Engineer: A tyrosine at the end of a helix stands out at this site, offering both an aromatic ring and a hydroxyl. It belongs to our target, a Staphylococcus GNAT family acetyltransferase.

Target: MKVITIEDEIWLNEIAKIHEYLISENESNYQVTTTSISLRYEMLKARLKYSQDAIFVSEQNTTLEGFIWAHYEPQMSVVQIEVLYVKPEYRKQSIATHLKNTIEEWAISIGATVIESTVNIDNHSMIQLNNHLGYHTTHLKMTKNLKGKNE

Starting binder: LDKDFKKIIKRLKKIAKEANPKDKKKMRKFFRKMISKFNLPAELVKQLVSLENKVAGRDDDGDGKPDFFLQ

This is the structural model for those sequences.
């Protein structure tokens, strides 16, 4: 696993692109642009330098296999996982498990007592991995569409 | 504030100045989410809020008020 710093500009730019495309896959009408990628790149640098964030990369011969990004909230002693991503061609090789193990070790080292992950209820593979690693559900976010009236 | 901080703010100013008008709403949402969700240092947050106010204030209706709140 490689630790990412603000000097890792090629890695950070690739991560910014991946993160933007992940958002566009999960939010209708979200458009990825050169501007949105550039904004995310600069904010990743700011987070790594001036916040208590970590990014770890799994790579093979300089090729990105996957990454994990988490944020430490010292007031609550909680680490929140922001993104975990493994490229489709590298899945089912325990890379996600290794990335989660790495971020959990980091979370312990920085003083966290709790690590949190927010998972879409339809992401069954991530829910299963989390259960295997000892995560449990504490809350459900439930919504109701109110725009259906008078249709 | 160090050289990396100044470079990041300078690049964000350039992005905001050159952004297509249709990207302004996305940029405001992006800044709002990053500011409210992550505990960035107070001075960086102040600079980001100032930058977002300038982007919102370039609208010709003369209002210029930003859509997001600093917590």
């Amino acid at each position: 696993m490689k630790v990412i710093t603000i000097e890792d500009e090629i890695w950070l730019n690739e991560i910014a692109k991946i993160h933007e495309y992940l958002i566009s896959e999960n939010e209708s009408n979200y458009q990825v642009t050169t501007t949105s990628i550039s904004l995310r790149y600069e904010m990743l640098k700011a987070r790594l330098k001036y916040s208590q964030d970590a990014i770890f990369v799994s790579e093979q011969n300089t090729t990105l296999e996957g990454f994990i990004w988490a944020h430490y909230e010292p007031q609550m002693s909680v680490v929140q996982i922001e993104v975990l991503y493994v490229k489709p061609e590298y899945r089912k090789q325990s890379i996600a498990t290794h990335l989660k193990n790495t971020i959990e070790e980091w979370a312990i080292s920085i003083g966290a007592t709790v690590i949190e992950s927010t998972v879409n209820i339809d992401n069954h593979s991530m829910i299963q991995l989390n259960n295997h690693l000892g995560y449990h559900t504490t809350h459900l976010k439930m919504t109701k569409n109110l725009k259906g009236k008078n249709e | 504030l160090d050289k990396d901080f100044k470079k990041i703010i300078k690049r964000l100013k350039k992005i905001a100045k050159e952004a297509n008008p249709k990207d302004k709403k996305k940029m405001r949402k992006f800044f709002r989410k990053m500011i409210s969700k992550f505990n960035l240092p107070a001075e960086l947050v102040k600079q980001l809020v100032s930058l977002e106010n300038k982007v919102a204030g370039r609208d010709d209706d003369g209002d210029g008020k930003p859509d997001f709140f600093l917590q």

Analyst: That is target Tyr50, and its helix also presents Leu39, Glu42, Met43 and Lys49. All structures and outcomes here come from computation, not experiment. Each variant carries binder mutations and is compared with the template, the best design so far.

Engineer: Is predicted binding preserved, improved or reduced following Phe5 to His and Phe68 to Pro?

Analyst: Improved, so this becomes the template. Phe5 lay against target Tyr50 with a backbone hydrogen bond; His5 hydrogen-bonds without that packing. Position 68 makes no lasting contact either way. The binder shifts, loosening Asp2 and Asp4 while bringing Lys26, Phe30 and Lys33 against target Ser36, Glu42 and Met43. Neither mutation can claim the gain alone.

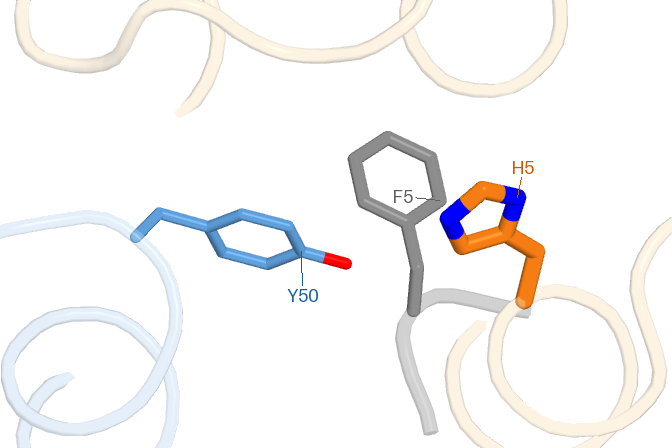
Phe5 to His beside target Tyr50, with the old side chain gray, the new one orange and target residues blue. These views use one predicted model apiece and draw its polar contacts as dashes; the text follows the consensus of the predictions, so the two can differ.

Engineer: Do Ser36 to Arg and Phe69 to Trp make a better or worse predicted binder?

Analyst: A much worse one, with no reliable placement on the target. Neither binder position had a lasting contact, so the interface doesn't explain it.

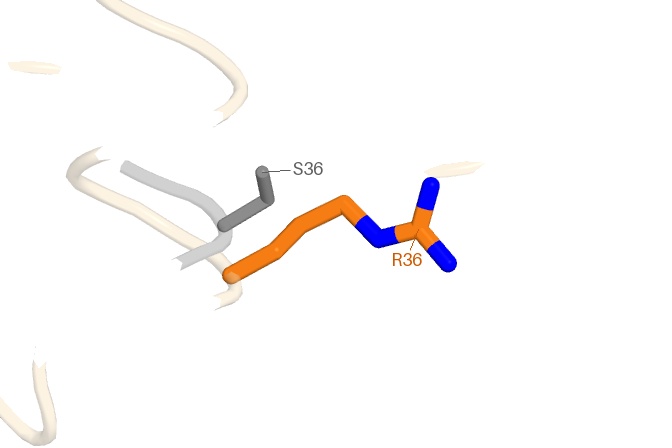
Binder Ser36 to Arg, with no target residue near enough to draw.

Engineer: True or false: with Leu12 to Trp, Ala19 to Gln, Asp23 to Tyr and Leu40 to Arg, predicted binding is weaker than the template's.

Analyst: True, far weaker, and the binding mode becomes uncertain. Asp23 hydrogen-bonded to target Thr33 and Thr35, and Ala19 grazed Thr35. Leu12 rested on target Glu42, and Leu40 on Tyr50. Larger side chains may crowd these spots.

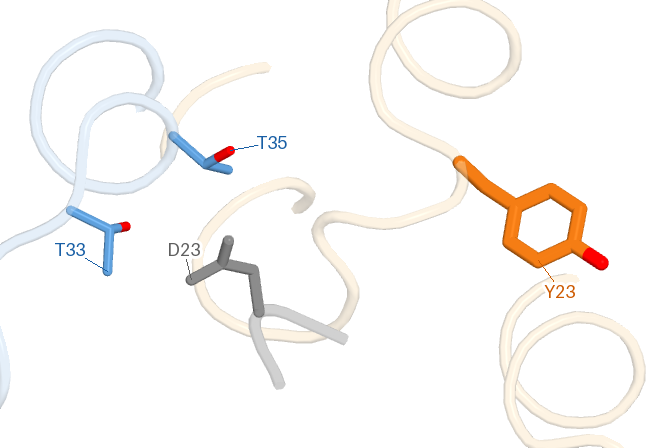
Asp23 to Tyr, overlaid on the template's pose, beside target Thr33 and Thr35.

Engineer: Do Ile15 to Arg, Lys26 to Thr, Phe30 to Lys and Phe38 to Leu improve predicted affinity?

Analyst: No, it drops sharply, leaving no dependable pose. Ile15 and Phe30 flanked target Leu39, Lys26 reached Tyr30, Gln31 and Ser36, and Phe38 covered the stretch from Met43 to Ser51. Putting charges around a hydrophobic leucine is a plausible cause.

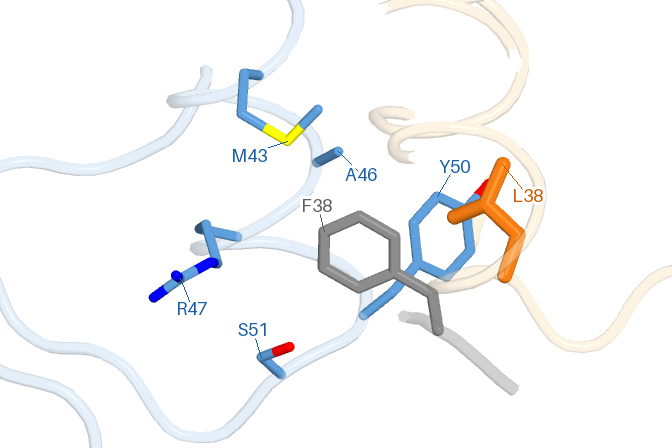
Phe38 to Leu, overlaid on the template's pose, near target Met43, Ala46, Arg47, Tyr50 and Ser51.

Engineer: What happens to predicted binding following Phe30 to Trp and Leu44 to Met?

Analyst: It is greatly reduced. Trp30 keeps target Leu39 and Met43 but loses Glu42, while Met44 meets Tyr50 as leucine did. The binder moves, gaining contacts through Asp4 and His5, but its Lys26, Lys33 and Met34 leave target Ser36, Met43 and Ala46. The larger ring may disturb the fit along helix 2.

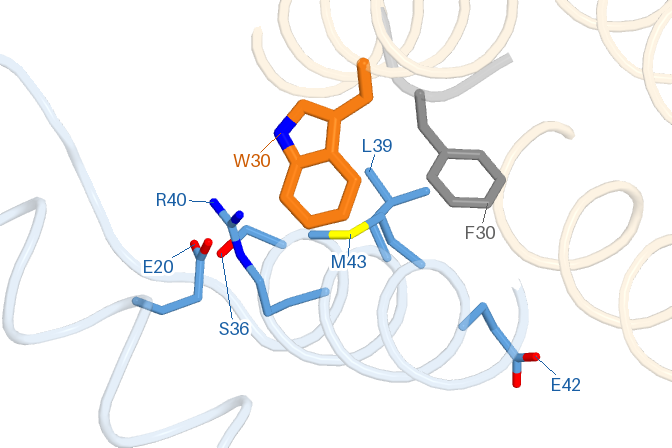
Phe30 to Trp, with target residues including Leu39, Glu42 and Met43.

Engineer: Is the predicted binder better or worse with Leu40 to Val and Arg58 to Glu?

Analyst: Much worse. Val40 still touches target Tyr50, and position 58 stays off the interface. Binder Asp4 gains target Lys49, but Met34 loses Met43 and Phe38 loses Tyr50. The shorter valine may support its neighbours less well, though the charge reversal could also matter.

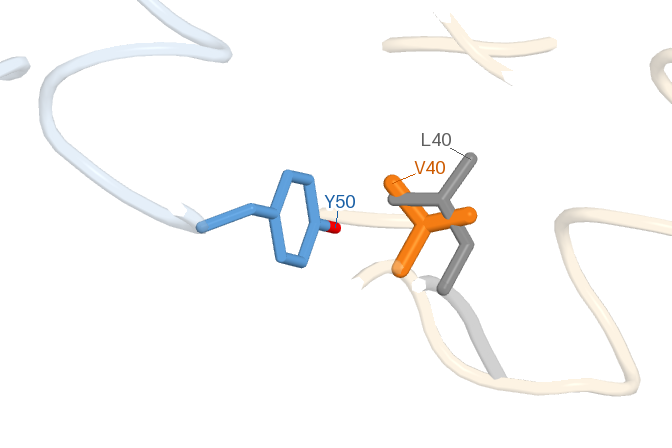
Leu40 to Val beside target Tyr50.

Engineer: True or false: the variant with Ile8 to Met and Lys26 to Leu is predicted to bind less tightly.

Analyst: False; it is roughly equal, and the template stays. Position 8 goes from brushing target Tyr50 to brushing Glu42. Leu26 keeps target Ser36 and gains Leu39, giving up Tyr30 and the hydrogen bond to Gln31's backbone. Elsewhere, binder Asp2 gains a salt bridge to target Lys49, while Asp23 loses its bond to Thr33 and Met27 leaves Leu39. These trades apparently cancel.

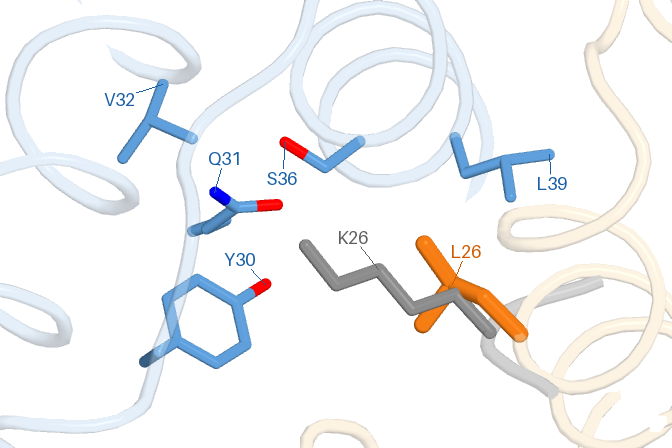
Lys26 to Leu among target Tyr30, Gln31, Val32, Ser36 and Leu39.

Engineer: Does predicted affinity improve with Leu12 to Ala, Ile15 to Val, Phe30 to Met and Pro41 to Leu?

Analyst: No, it falls steeply, and no convincing complex forms. Leu12, Ile15 and Phe30 together covered target Ser38, Leu39, Glu42 and Met43; Pro41 only skimmed Tyr50. Shrinking the first three probably leaves that surface poorly filled.

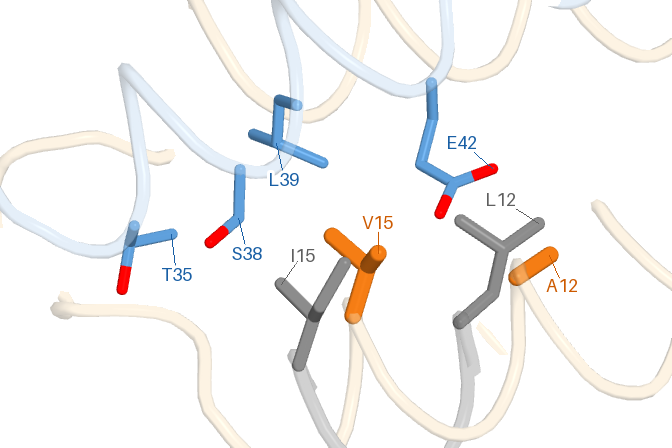
Ile15 to Val and Leu12 to Ala, overlaid on the template's pose, near target Thr35, Ser38, Leu39 and Glu42.

Engineer: Is predicted binding preserved, improved or reduced following Lys22 to Tyr and Pro41 to Met?

Analyst: Greatly reduced, with the placement uncertain. Lys22 hardly reached target Gln31 and Thr33, and Pro41 hardly reached Tyr50, so contacts explain little. The proline might help shape the loop before helix 3.

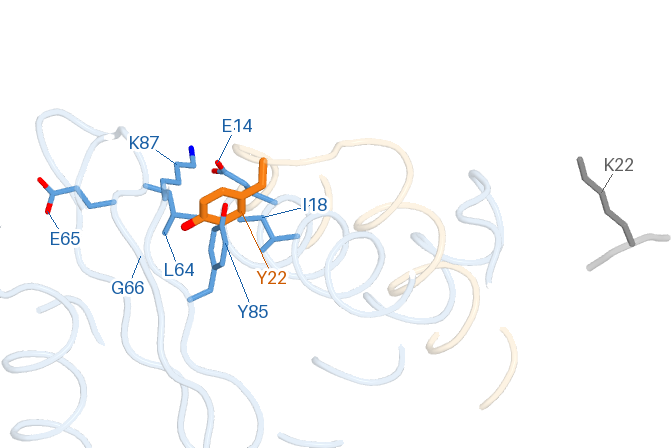
Lys22 to Tyr, overlaid on the template's pose, with target residues including Glu14, Ile18 and Tyr85.

Engineer: Do Lys26 to Leu and Phe38 to Leu give a better or worse predicted binder?

Analyst: Neither; it stays comparable, and the template is unchanged. Leu26 again lies on target Ser36 and Leu39. Leu38 retains target Ala46 and Arg47 but not Met43, Tyr50 or Ser51. Binder Met34 leaves target Ala46, while Asp4 gains Lys49 and Pro41 gains Tyr50, perhaps compensating. Leu38 alone is therefore unlikely to explain the earlier loss that included it.

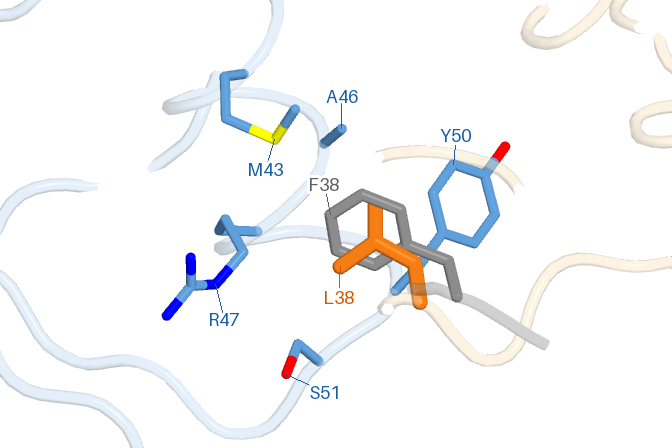
Phe38 to Leu near target Met43, Ala46, Arg47, Tyr50 and Ser51.

Engineer: True or false: Ala19 to Ser, Met34 to Ile, Phe38 to Asp and Pro68 to Phe weaken predicted binding.

Analyst: True, severely, and no trustworthy pose remains. Met34 and Phe38 shared target Met43 and Ala46, whereas Ala19 and Pro68 had little or no contact. A small charged aspartate probably suits that nonpolar patch poorly, even with target Arg47 nearby.

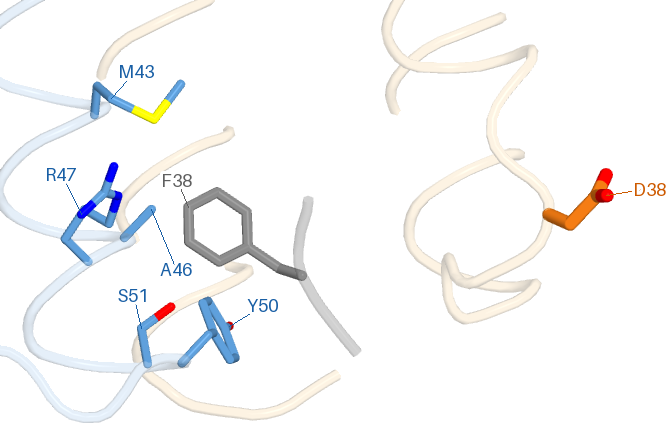
Phe38 to Asp, overlaid on the template's pose, near target Met43, Ala46, Arg47, Tyr50 and Ser51.

Engineer: Do Arg11 to Lys, Met27 to Phe, Leu40 to Phe and Leu44 to Val raise predicted affinity?

Analyst: No, it drops a long way, without a clear binding mode. Arg11 formed a salt bridge with target Glu42, despite the like charge of Lys45 nearby. Met27 touched target Leu39, and both leucines touched Tyr50. Lysine keeps the charge, so altered shapes seem the likelier problem.

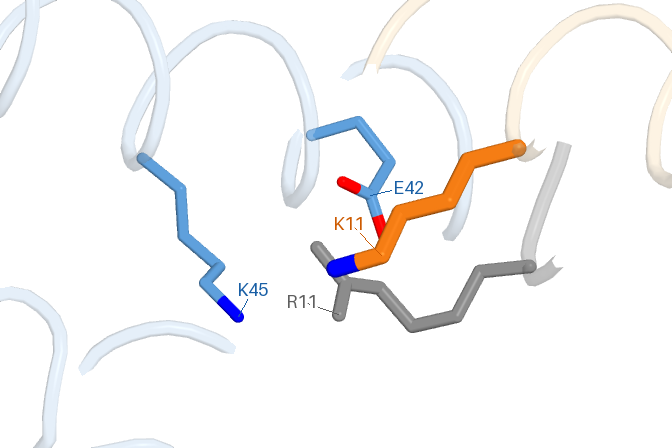
Arg11 to Lys near target Glu42 and Lys45.

Engineer: How does predicted binding respond to Ile15 to Leu and Leu44 to Glu?

Analyst: It is strongly reduced, and the pose is unresolved. Ile15 sat on target Ser38 and Leu39, and Leu44 on Tyr50. Either altered branching at 15 or a charge in place of nonpolar packing at 44 could be responsible.

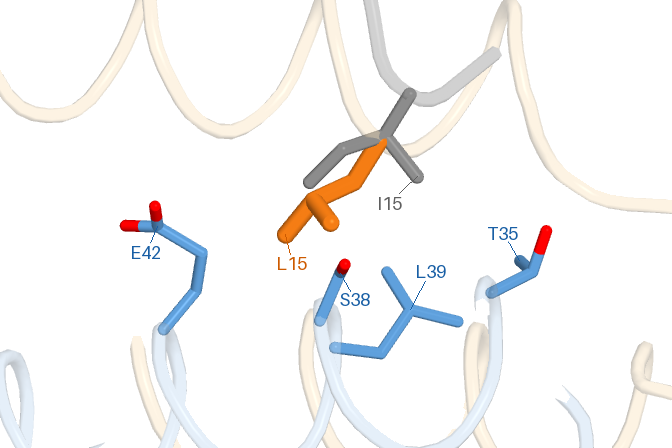
Ile15 to Leu, overlaid on the template's pose, near target Thr35, Ser38, Leu39 and Glu42.

Engineer: Do His5 to Glu, Met27 to Leu, Glu52 to Leu and Phe69 to Trp make a better or worse predicted binder?

Analyst: A better one, and it becomes the template. Glu5 keeps a hydrogen bond to target Tyr50 and adds packing on Tyr50 and Lys49, whose positive charge may suit it. Binder Asp2 gains a salt bridge to that lysine. Leu27 touches target Leu39 as methionine did, and positions 52 and 69 remain off the interface. No mutation is isolated, but tolerating Trp69 here casts suspicion on Arg36, its earlier partner.

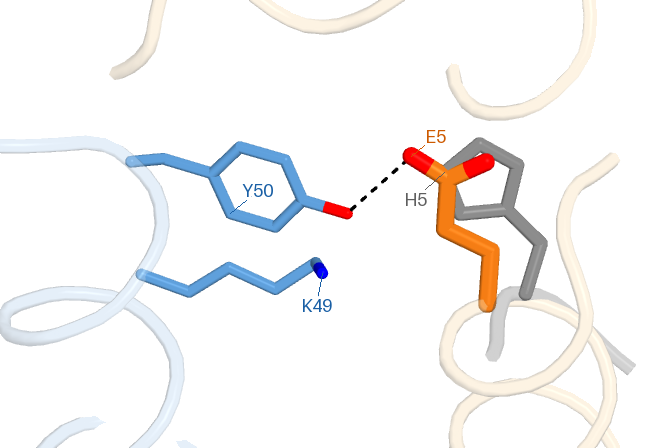
His5 to Glu beside target Lys49 and Tyr50.

Engineer: True or false: with Phe30 to Leu and Phe38 to Trp, the binder is predicted to hold less tightly.

Analyst: True, far less, with no credible placement. Phe30 spanned target Leu39, Glu42 and Met43, and Phe38 spanned Met43, Ala46, Arg47 and Tyr50. Both replacements are hydrophobic, which suggests that size and shape matter too.

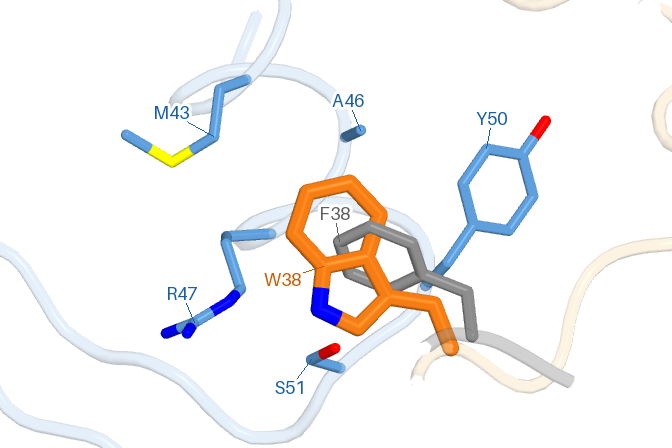
Phe38 to Trp near target Met43, Ala46, Arg47, Tyr50 and Ser51.

Engineer: Do Glu5 to Ile and Phe30 to Lys improve predicted affinity?

Analyst: No, it plunges, and the complex is poorly defined. Isoleucine's side chain cannot hydrogen-bond to target Tyr50, and lysine brings a charge where Phe30 covered target Leu39 and Met43. Every variant replacing Phe30 fares badly, making that mutation the stronger suspect.

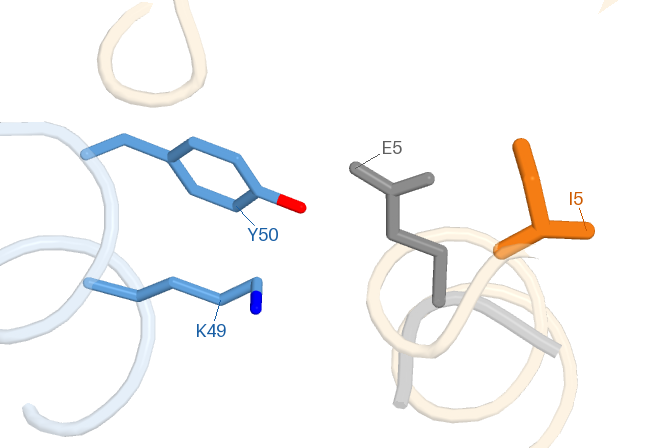
Glu5 to Ile, overlaid on the template's pose, beside target Lys49 and Tyr50.

Engineer: Is predicted binding preserved, improved or reduced following Asp4 to Phe and Ile8 to Met?

Analyst: Improved, and both carry forward. Phe4 gives up aspartate's salt bridge to target Lys49 and nestles against Ile6, Lys45, Lys49 and Tyr50. Lysine's hydrocarbon stem can make a good surface for a ring. Met8 only grazes target Glu42, as isoleucine did, so Phe4 is the likelier contributor, though it isn't tested alone.

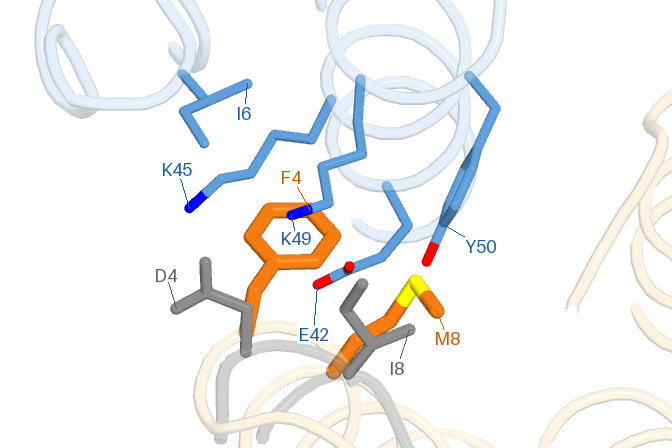
Asp4 to Phe and Ile8 to Met near target Ile6, Glu42, Lys45, Lys49 and Tyr50.

Engineer: Which design is best overall?

Analyst: That one, predicted to bind far better than the start, with a confidently modelled interface. It carries Phe4, Glu5, Met8, Leu27, Leu52, Pro68 and Trp69.

Final binder: LDKFEKKMIKRLKKIAKEANPKDKKKLRKFFRKMISKFNLPAELVKQLVSLLNKVAGRDDDGDGKPDPWLQ

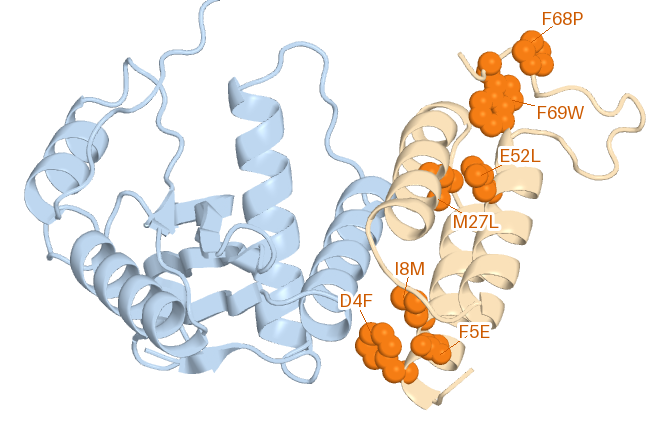
The final complex, with the target pale blue, the binder pale orange and side chains that differ from the start as orange spheres.

Engineer: So what does this target want from a binder?

Analyst: The predictions favor well-fitted hydrophobic cover along its helix: binder Leu12, Ile15, Leu27, Phe30 and Met34 over target Leu39, Glu42, Met43 and Ala46. Around target Tyr50, they favor Phe38, Leu40 and Leu44, an aromatic ring at 4 and a hydrogen-bonding side chain at 5. Polar contacts border this core, pairing binder Asp2 with target Lys49, Arg11 with Glu42, and Asp23 with Thr33. Binder positions 26 and 38 appear to tolerate leucine.

They disfavor charges at binder positions 15, 30, 38, 40 and 44, and even conservative swaps at 15, 30, 40 and 44. Since mutations always come in groups, those warnings are inferences rather than verdicts on single residues.